Shaping an antibody against a HEAT repeat protein

An arginine projected from a helix of the target, beside short glycine-rich turns whose exposed backbone offered hydrogen bonds. The target was a HEAT repeat domain-containing protein from Enterobacteriaceae, and the binder was an antibody Fv. Every structure and outcome here was computed rather than measured.

Target: MTQDIIDLLIRNVESGGASTRMAALKALGEGAPATNEVIACLKKAAEEGGSDTRCAALSALGRIFRK

Starting binder: VH: EVQLVESGGGLVQPGRSLRLSCAASGFTFSSYNMHWVRQAPGKGLEWVSGIYAITGTTGYADSVKGRFIISRDNAKNSLHLQMNSLRVEDTALYYCAKMSYISVRIGGSYHEQLDVVWGQGTTVTVSS VL: QSVLTQPPSVSGAPGQRVTISCTGSSSYLELDDEVHWYQQLPGTAPKLLIYDNDERPSGVPDRFSGSKSGTSASLAITGLQAEDEADYYCQSLDFSLSAYVFGGGTRLTVL

Folding the sequences together gives this model.
């Protein structure tokens, strides 16, 4: 996953409506590296999001570390 | 409470520059994306520029790309817009905005709600 | 860049129902992204009215409602009141650019 795609996904986690946010969180978990930037995005979503966002962010956090 | 206060507007001639500022308070400024939105007299809202907290990336509307530069100073809790090569069509009220989803607790769960906070705006008039 | 098209004006009498449409362009749309609606009373900053297609923030009366189907979103106002006379804007995220896009606005006149 190129940095350009990672940046796009992070911006969409922060700015998108509900469906876009869920898709971006899932995509980060499937293919993003466990960089400080990605971890910060996912931790914020897990700590500050609604219940669905928190669950998706926690799942994505686990997935990025499986690699 | 979240507050945004814009400043730096004024009357300038075409081709000149202005720098807008927005003082932010009531939230952790460095953690949130920030935006500029403008409204020309008698016209609609136009998103101008945004700056993303996590990525540090910036975005611009096509109408201002190459002329305007958005920036932030996290130590001073301030957002800025450097406006170069100003044109008559840049005449507008410029708002600083925080557009973010916040978590509110309803019953035993957290619900996401879009929260949009605007400043009062600062007027830019570009006229010869 | 994406365009959201709204009718320039709509009107209705007190107590009636009006709708305001917001349609994405065919060339590239934020078809799968949520639409937000703002009310702007004369001389004031815009106020969030509807978010995520059909959700109302606290303090917005239930006579305001939103919907989205395909490339189009709609704001409905029932029981129209004189204080509803305002400009209304739809907004969405341009997914590919991660940039916000506003519709051109609709002036609602209460007759």
């Amino acid at each position: 996953m190129t940095q350009d795609i990672i940046d796009l996904l992070i911006r969409n986690v922060e700015s998108g409506g509900a469906s876009t946010r869920m898709a971006a969180l899932k995509a980060l978990g499937e293919g993003a590296p466990a960089t400080n930037e990605v971890i910060a995005c996912l931790k914020k979503a897990a700590e500050e999001g609604g219940s669905d966002t928190r669950c998706a962010a926690l799942s994505a956090l686990g997935r990025i570390f499986r690699k | 409470e979240v507050q945004l206060v814009e400043s730096g507007g004024g009357l300038v001639q075409p081709g000149r520059s202005l720098r807008l500022s927005c003082a932010a308070s009531g939230f952790t400024f460095s953690s949130y994306n920030m935006h500029w939105v403008r409204q020309a007299p008698g016209k609609g809202l136009e998103w101008v520029s945004g700056i993303y907290a996590i990525t540090g990336t910036t975005g611009y509307a096509d109408s201002v790309k190459g002329r305007f530069i958005i920036s932030r100073d996290n130590a001073k809790n301030s957002l800025h817009l450097q406006m170069n090569s100003l044109r008559v069509e840049d005449t507008a009220l410029y708002y600083c905005a925080k557009m973010s989803y916040i978590s509110v607790r309803i019953g035993g769960s957290y619900h996401e709600q879009l929260d949009v906070v605007w400043g009062q705006g600062t007027t830019v008039t570009v006229s010869s | 860049q994406s365009v959201l098209t709204q009718p320039p004006s709509v009107s209705g009498a007190p107590g009636q129902r009006v709708t305001i449409s917001c349609t994405g362009s065919s060339s590239y749309l934020e078809l799968d992204d949520e639409v937000h609606w703002y009310q702007q009373l004369p001389g004031t900053a815009p106020k969030l009215l509807i978010y995520d297609n059909d959700e109302r923030p606290s303090g917005v009366p239930d006579r305001f409602s939103g919907s989205k189907s395909g490339t189009s979103a709609s704001l409905a106002i029932t029981g129209l009141q004189a204080e509803d006379e305002a400009d209304y804007y739809c907004q969405s995220l341009d997914f590919s650019l991660s940039a916000y896009v506003f519709g051109g606005g609709t002036r609602l006149t209460v007759l």

Binder residues carry H: or L: for the heavy or light chain, and target residues have no prefix. Numbering is sequential along each chain.

The first candidate was H:E112F/L:D33S. H:E112, in CDR-H3, formed a salt bridge with R21 and hydrogen bonds to T53 and the G50 backbone, while L:D33, in CDR-L1, bonded to T20 and the G17 backbone. With both changes in place, the binder was predicted to underperform the start and could not be placed reliably. Lost polar contacts probably mattered, though neither change was isolated.

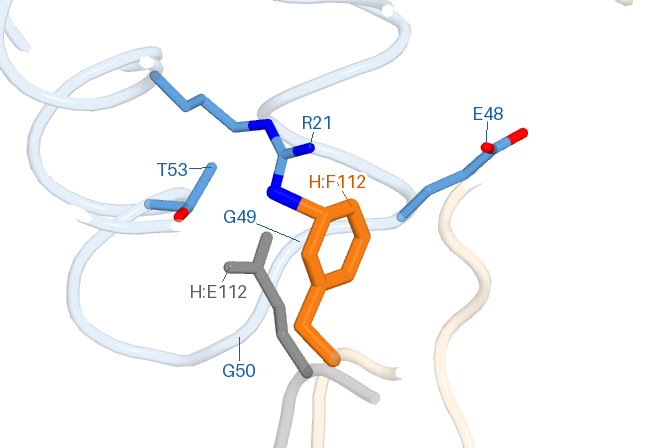
H:E112F near R21, G50 and T53, with the old side chain gray, the new one orange and target residues blue. The close-ups each come from a single predicted structure, whose polar contacts are dashed; the text follows the consensus of the predictions, so the two can differ.

Next came H:Y52W/H:Y110N. H:Y52, in CDR-H2, lay against R11, while H:Y110, in CDR-H3, touched G50 and bonded to S51 through its backbone. Per the model, the pair probably left recognition intact, and the start remained the running best. Tryptophan retained the R11 contact and added a hydrogen bond to S15, while asparagine preserved the backbone bonds.

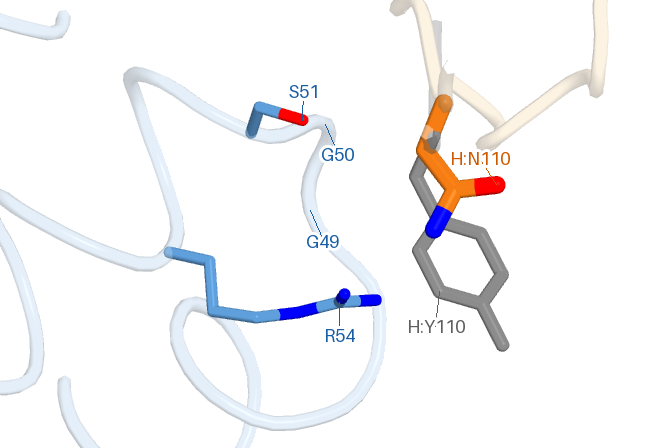
H:Y110N beside G50, S51 and R54.

H:Y101W enlarged a CDR-H3 ring resting on R21. The computed binding call was a gain, and the change was kept. Tryptophan still met R21 and now bonded to the G16 backbone, suggesting that an indole could both cover the arginine and reach a nearby carbonyl.

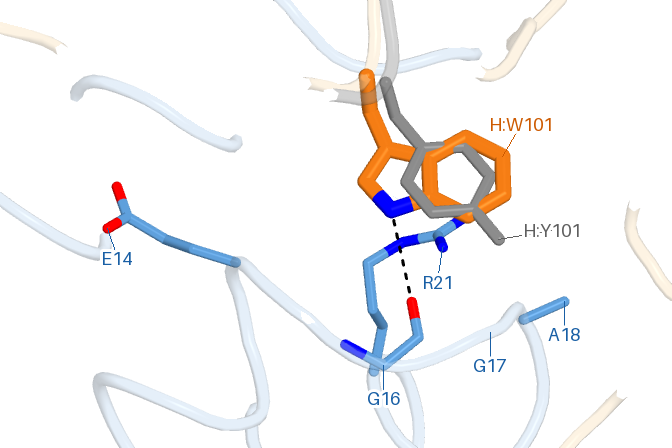
H:Y101W near G16 and R21.

H:S103R replaced a CDR-H3 serine that bonded to R54 and the backbone of E48 and G49. In this loop, the change was predicted to disfavor binding, and it was dropped. The pose became uncertain, perhaps because a long arginine could not reproduce the serine's close bonds.

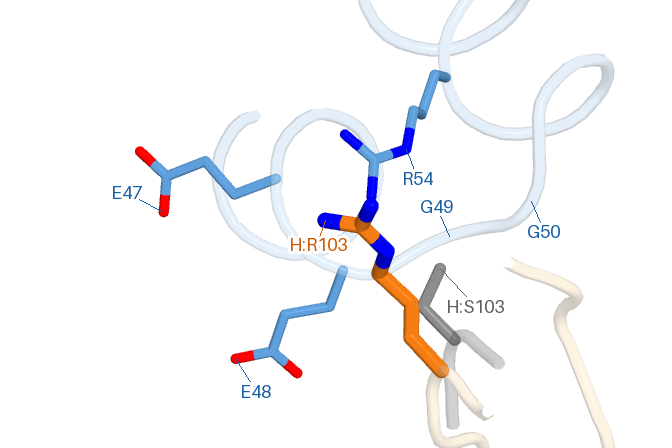
H:S103R laid onto the earlier pose, near E48, G49 and R54.

L:E34Y altered a CDR-L1 glutamate that bonded to S19 and the backbone of A18 and S19. Basically, it pushed predicted binding far downward, leaving no dependable pose. A carboxylate suits the exposed amides at the start of a helix, a role tyrosine probably could not fill.

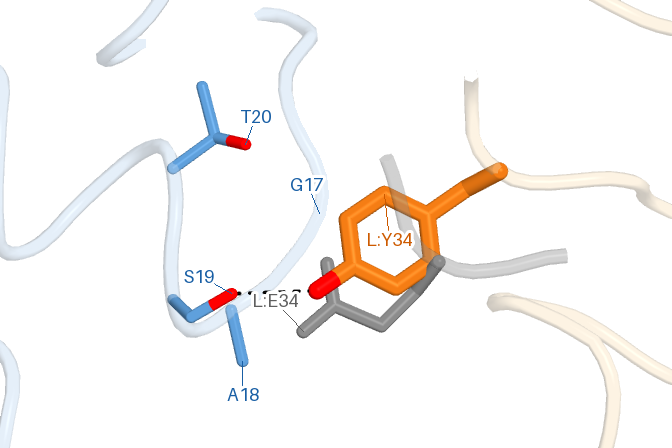
L:E34Y beside G17, A18 and S19.

H:Y52V exchanged the ring lying against R11 for a short, branched side chain. With valine in place, the binder fell far below the running best in the prediction, and its pose was unresolved. Since tryptophan had been tolerated, R11 seemed to need a broad aromatic face.

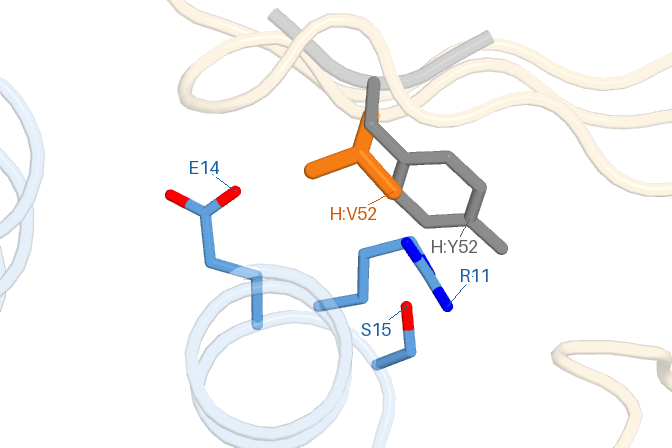
H:Y52V laid onto the earlier pose, near R11, E14 and S15.

L:L93W changed a CDR-L3 leucine touching S15. Per the model, it probably enhanced recognition, and it joined the running best. Tryptophan covered S15 and G16 and hydrogen-bonded to N12. This apparently outweighed losses elsewhere, including the bonds from L:S98 to N12 and from H:S103 to the E48 backbone.

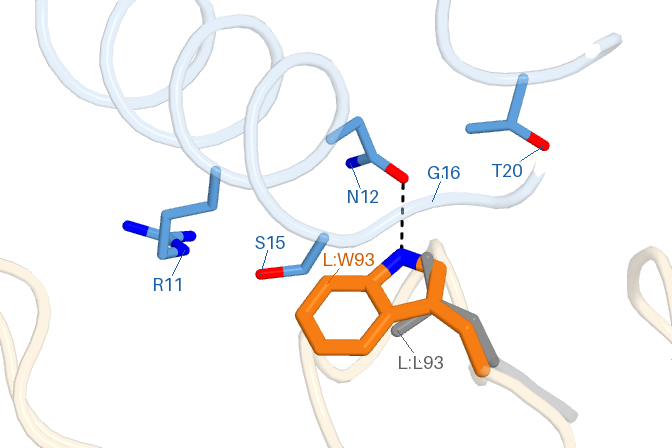
L:L93W near N12, S15 and G16.

H:T57M replaced a CDR-H2 threonine that hydrogen-bonded to R11. The predicted call was a loss. Methionine lay against D7 and R11 without that bond, and the L:F95 backbone lost its bond to N12. Nonpolar contact seemed a poor substitute on this charged patch.

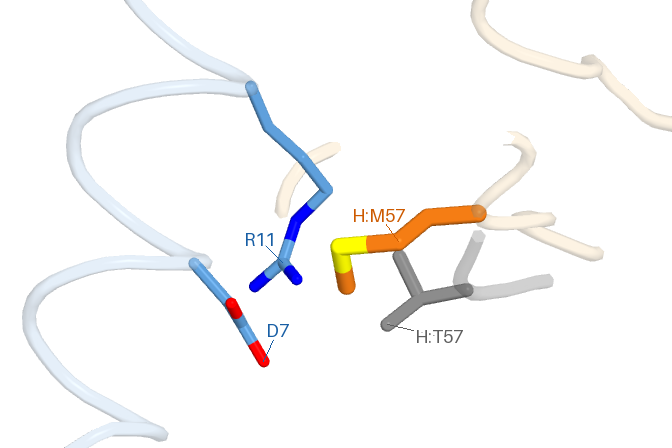
H:T57M beside D7 and R11.

H:Y110V changed the tyrosine that paired backbones with S51 and now touched R54. At this position, valine strongly disfavored modelled binding, and no trustworthy pose emerged. Asparagine had been tolerated, so valine's branching close to the backbone was a likelier cause than loss of the ring.

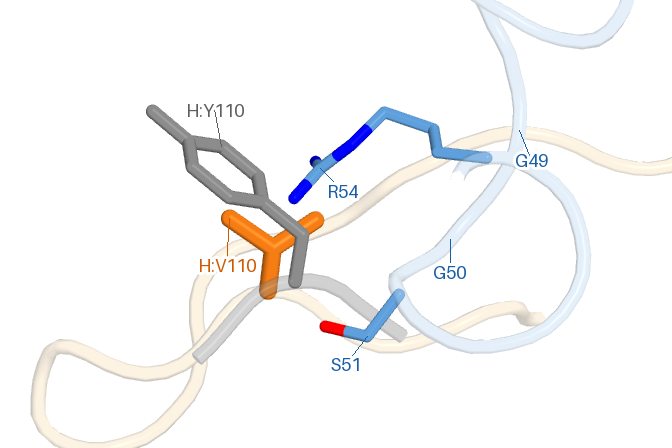
H:Y110V near G50, S51 and R54.

H:S103R was tried again, now with L:W93 present and the serine only grazing E48, G49 and G50. This time it pushed predicted binding upward and was kept. Arginine lay along E48 and bonded to the backbone from A46 through G49, despite the like charge of R54 nearby. The reversal probably reflected context, since the serine no longer had hydrogen bonds to give up.

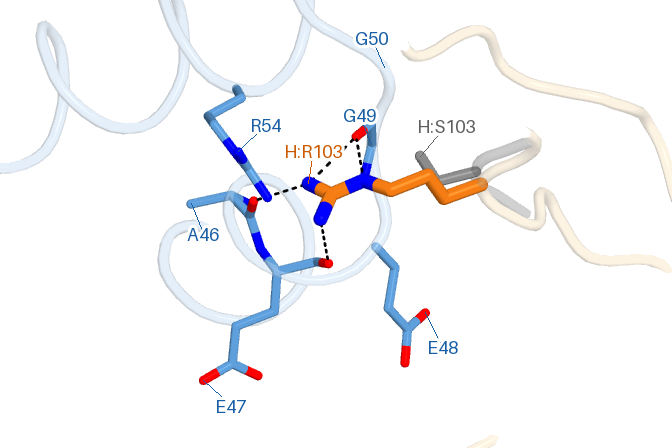
H:S103R beside A46, E47, E48, G49 and R54.

H:E112Y replaced the glutamate that engaged R21, G50 and T53. With tyrosine in place, the binder was predicted to trail the running best by far. The ring met E47, E48 and R54 instead, and H:W101 and H:R103 each lost backbone bonding to the target. Without the salt bridge, the loop apparently shifted.

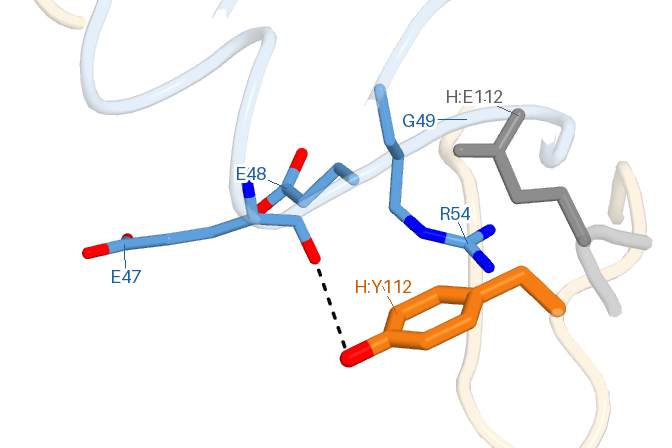
H:E112Y near E47, E48 and R54, with the old binder laid onto the new pose.

L:S98Q lengthened a CDR-L3 serine that touched and bonded to R11. Per the model, it probably impaired recognition severely. Glutamine bonded to N12 instead, while the bonds from L:F95 to N12 and from H:E112 to G50 disappeared. The extra length may have unsettled the wider interface.

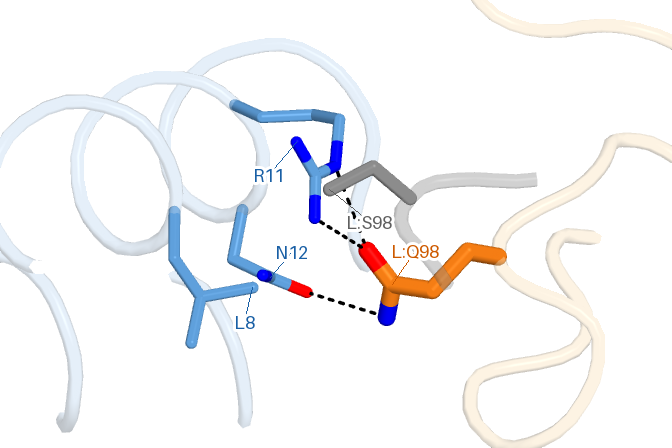
L:S98Q near L8, R11 and N12.

H:I102F changed a CDR-H3 isoleucine that only brushed E48. The computed call was a large loss, with no reliable pose. So faint an original contact did not explain the result.

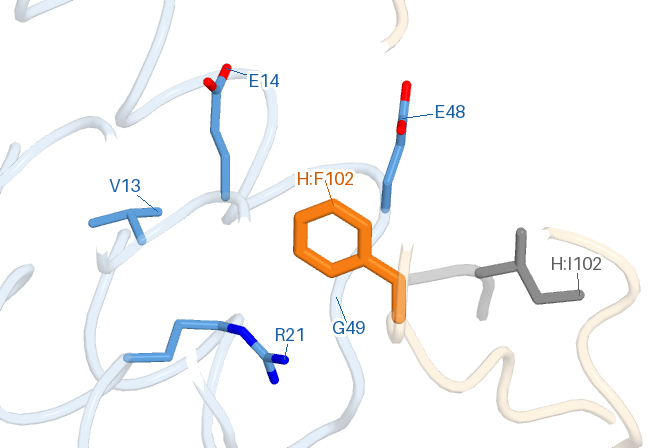
H:I102F near E14, R21 and E48.

H:T55G/L:E34D removed a CDR-H2 side chain resting on D7 and I10 and shortened the acid bonded to A18 and S19. Together, the changes strongly disfavored predicted binding and left the placement uncertain. Lost packing, a looser loop or aspartate's shorter reach could each have contributed.

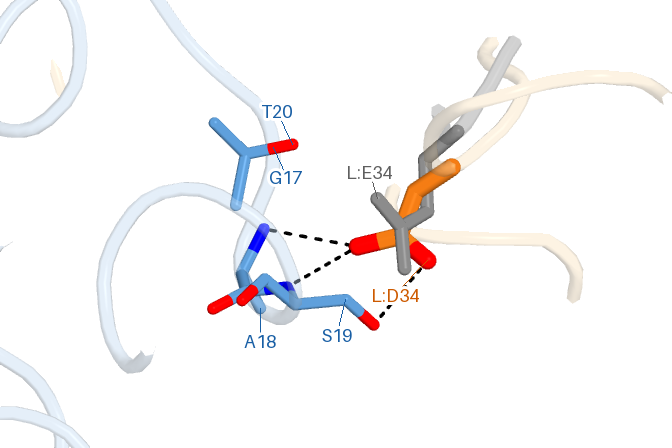
L:E34D beside A18, S19 and T20.

L:W93Y/L:Y100S altered the tryptophan spanning N12, S15 and G16, along with a CDR-L3 tyrosine that scarcely reached S15. Basically, the pair drove expected binding far downward, and the model settled on no pose. Loss of the indole was a plausible cause, but its effect could not be separated from the serine's.

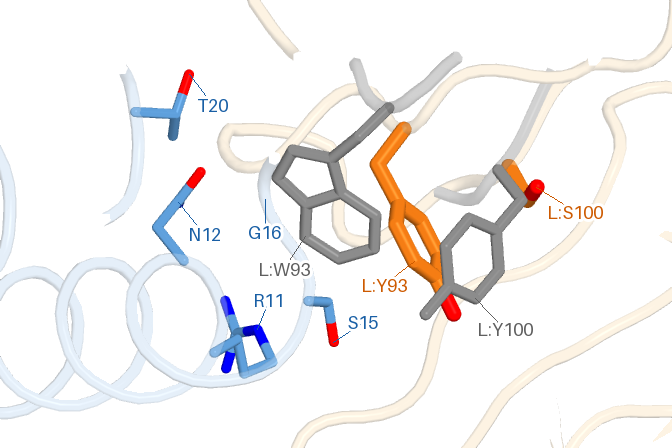
L:W93Y/L:Y100S laid onto the earlier pose, near N12, S15 and G16.

H:I54K/L:Y100P changed that same tyrosine and a CDR-H2 isoleucine lying against I10, E14, E37 and C41. With both in place, the binder was predicted to outperform the running best, and both were kept. Lysine touched I10 and E14, close to the positive K44, while proline made no lasting target contact. H:W101, H:R103 and L:D33 gained contacts, although H:S31 lost its bond to K44 and L:W93 its packing against N12. Lysine may have suited the acidic E14, or proline may have stiffened its loop, but neither was tested alone.

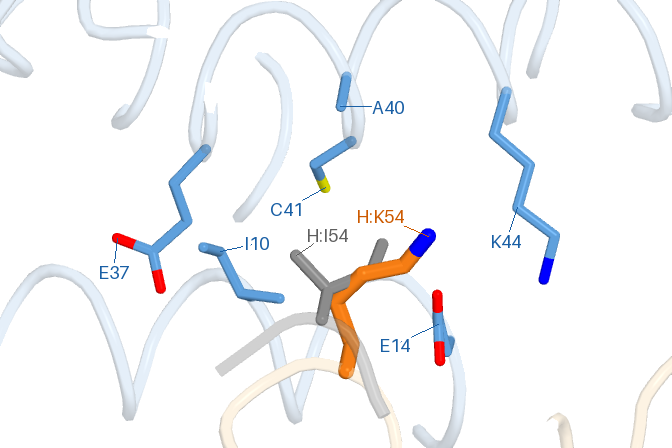
H:I54K near I10, E14, E37 and K44.

H:E112W/L:W93L replaced the glutamate paired with R21 and the tryptophan bonded to N12. Per the model, the pair probably impaired recognition greatly. The new tryptophan touched R21 without a salt bridge, leucine could not bond to N12, and H:W101 lost contact with R21. Packing alone apparently could not replace those polar interactions.

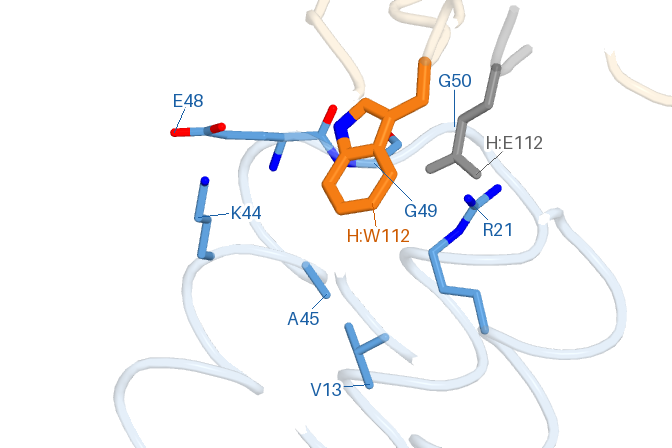
H:E112W near R21, A45, E48 and G49.

The overall best carried H:I54K/H:Y101W/H:S103R/L:L93W/L:Y100P. It was predicted to bind far better than the start, with a confidently modelled interface.

Final binder: VH: EVQLVESGGGLVQPGRSLRLSCAASGFTFSSYNMHWVRQAPGKGLEWVSGIYAKTGTTGYADSVKGRFIISRDNAKNSLHLQMNSLRVEDTALYYCAKMSWIRVRIGGSYHEQLDVVWGQGTTVTVSS VL: QSVLTQPPSVSGAPGQRVTISCTGSSSYLELDDEVHWYQQLPGTAPKLLIYDNDERPSGVPDRFSGSKSGTSASLAITGLQAEDEADYYCQSWDFSLSAPVFGGGTRLTVL

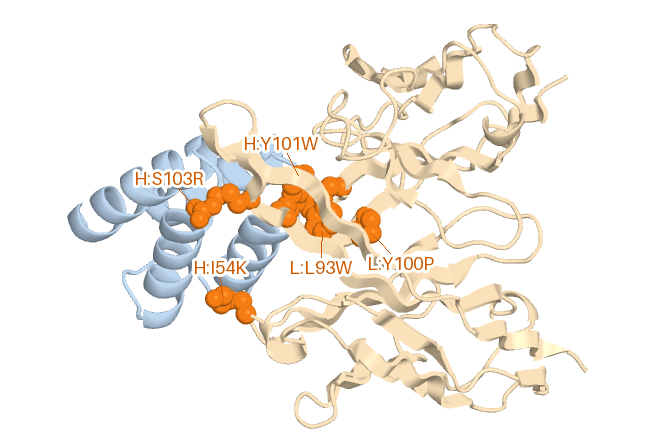
The final complex, with the target pale blue, the binder pale orange and side chains differing from the start as orange spheres.

For this target, the predictions favored glutamate at H:112 to pair with R21 and at L:34 to meet the backbone of A18 and S19. They favored tryptophans at H:101 and L:93, which combined packing with hydrogen bonds around S15 and G16. R11 was best served by an aromatic ring at H:52 and small hydroxyl side chains at H:57 and L:98. Arginine at H:103 helped only once L:W93 was present, and H:K54 and L:P100 were supported only as a pair. The predictions argued against aromatic replacements for either glutamate, longer side chains at H:57 or L:98, phenylalanine at H:102, and valine at H:52 or at H:110, whose backbone paired with S51.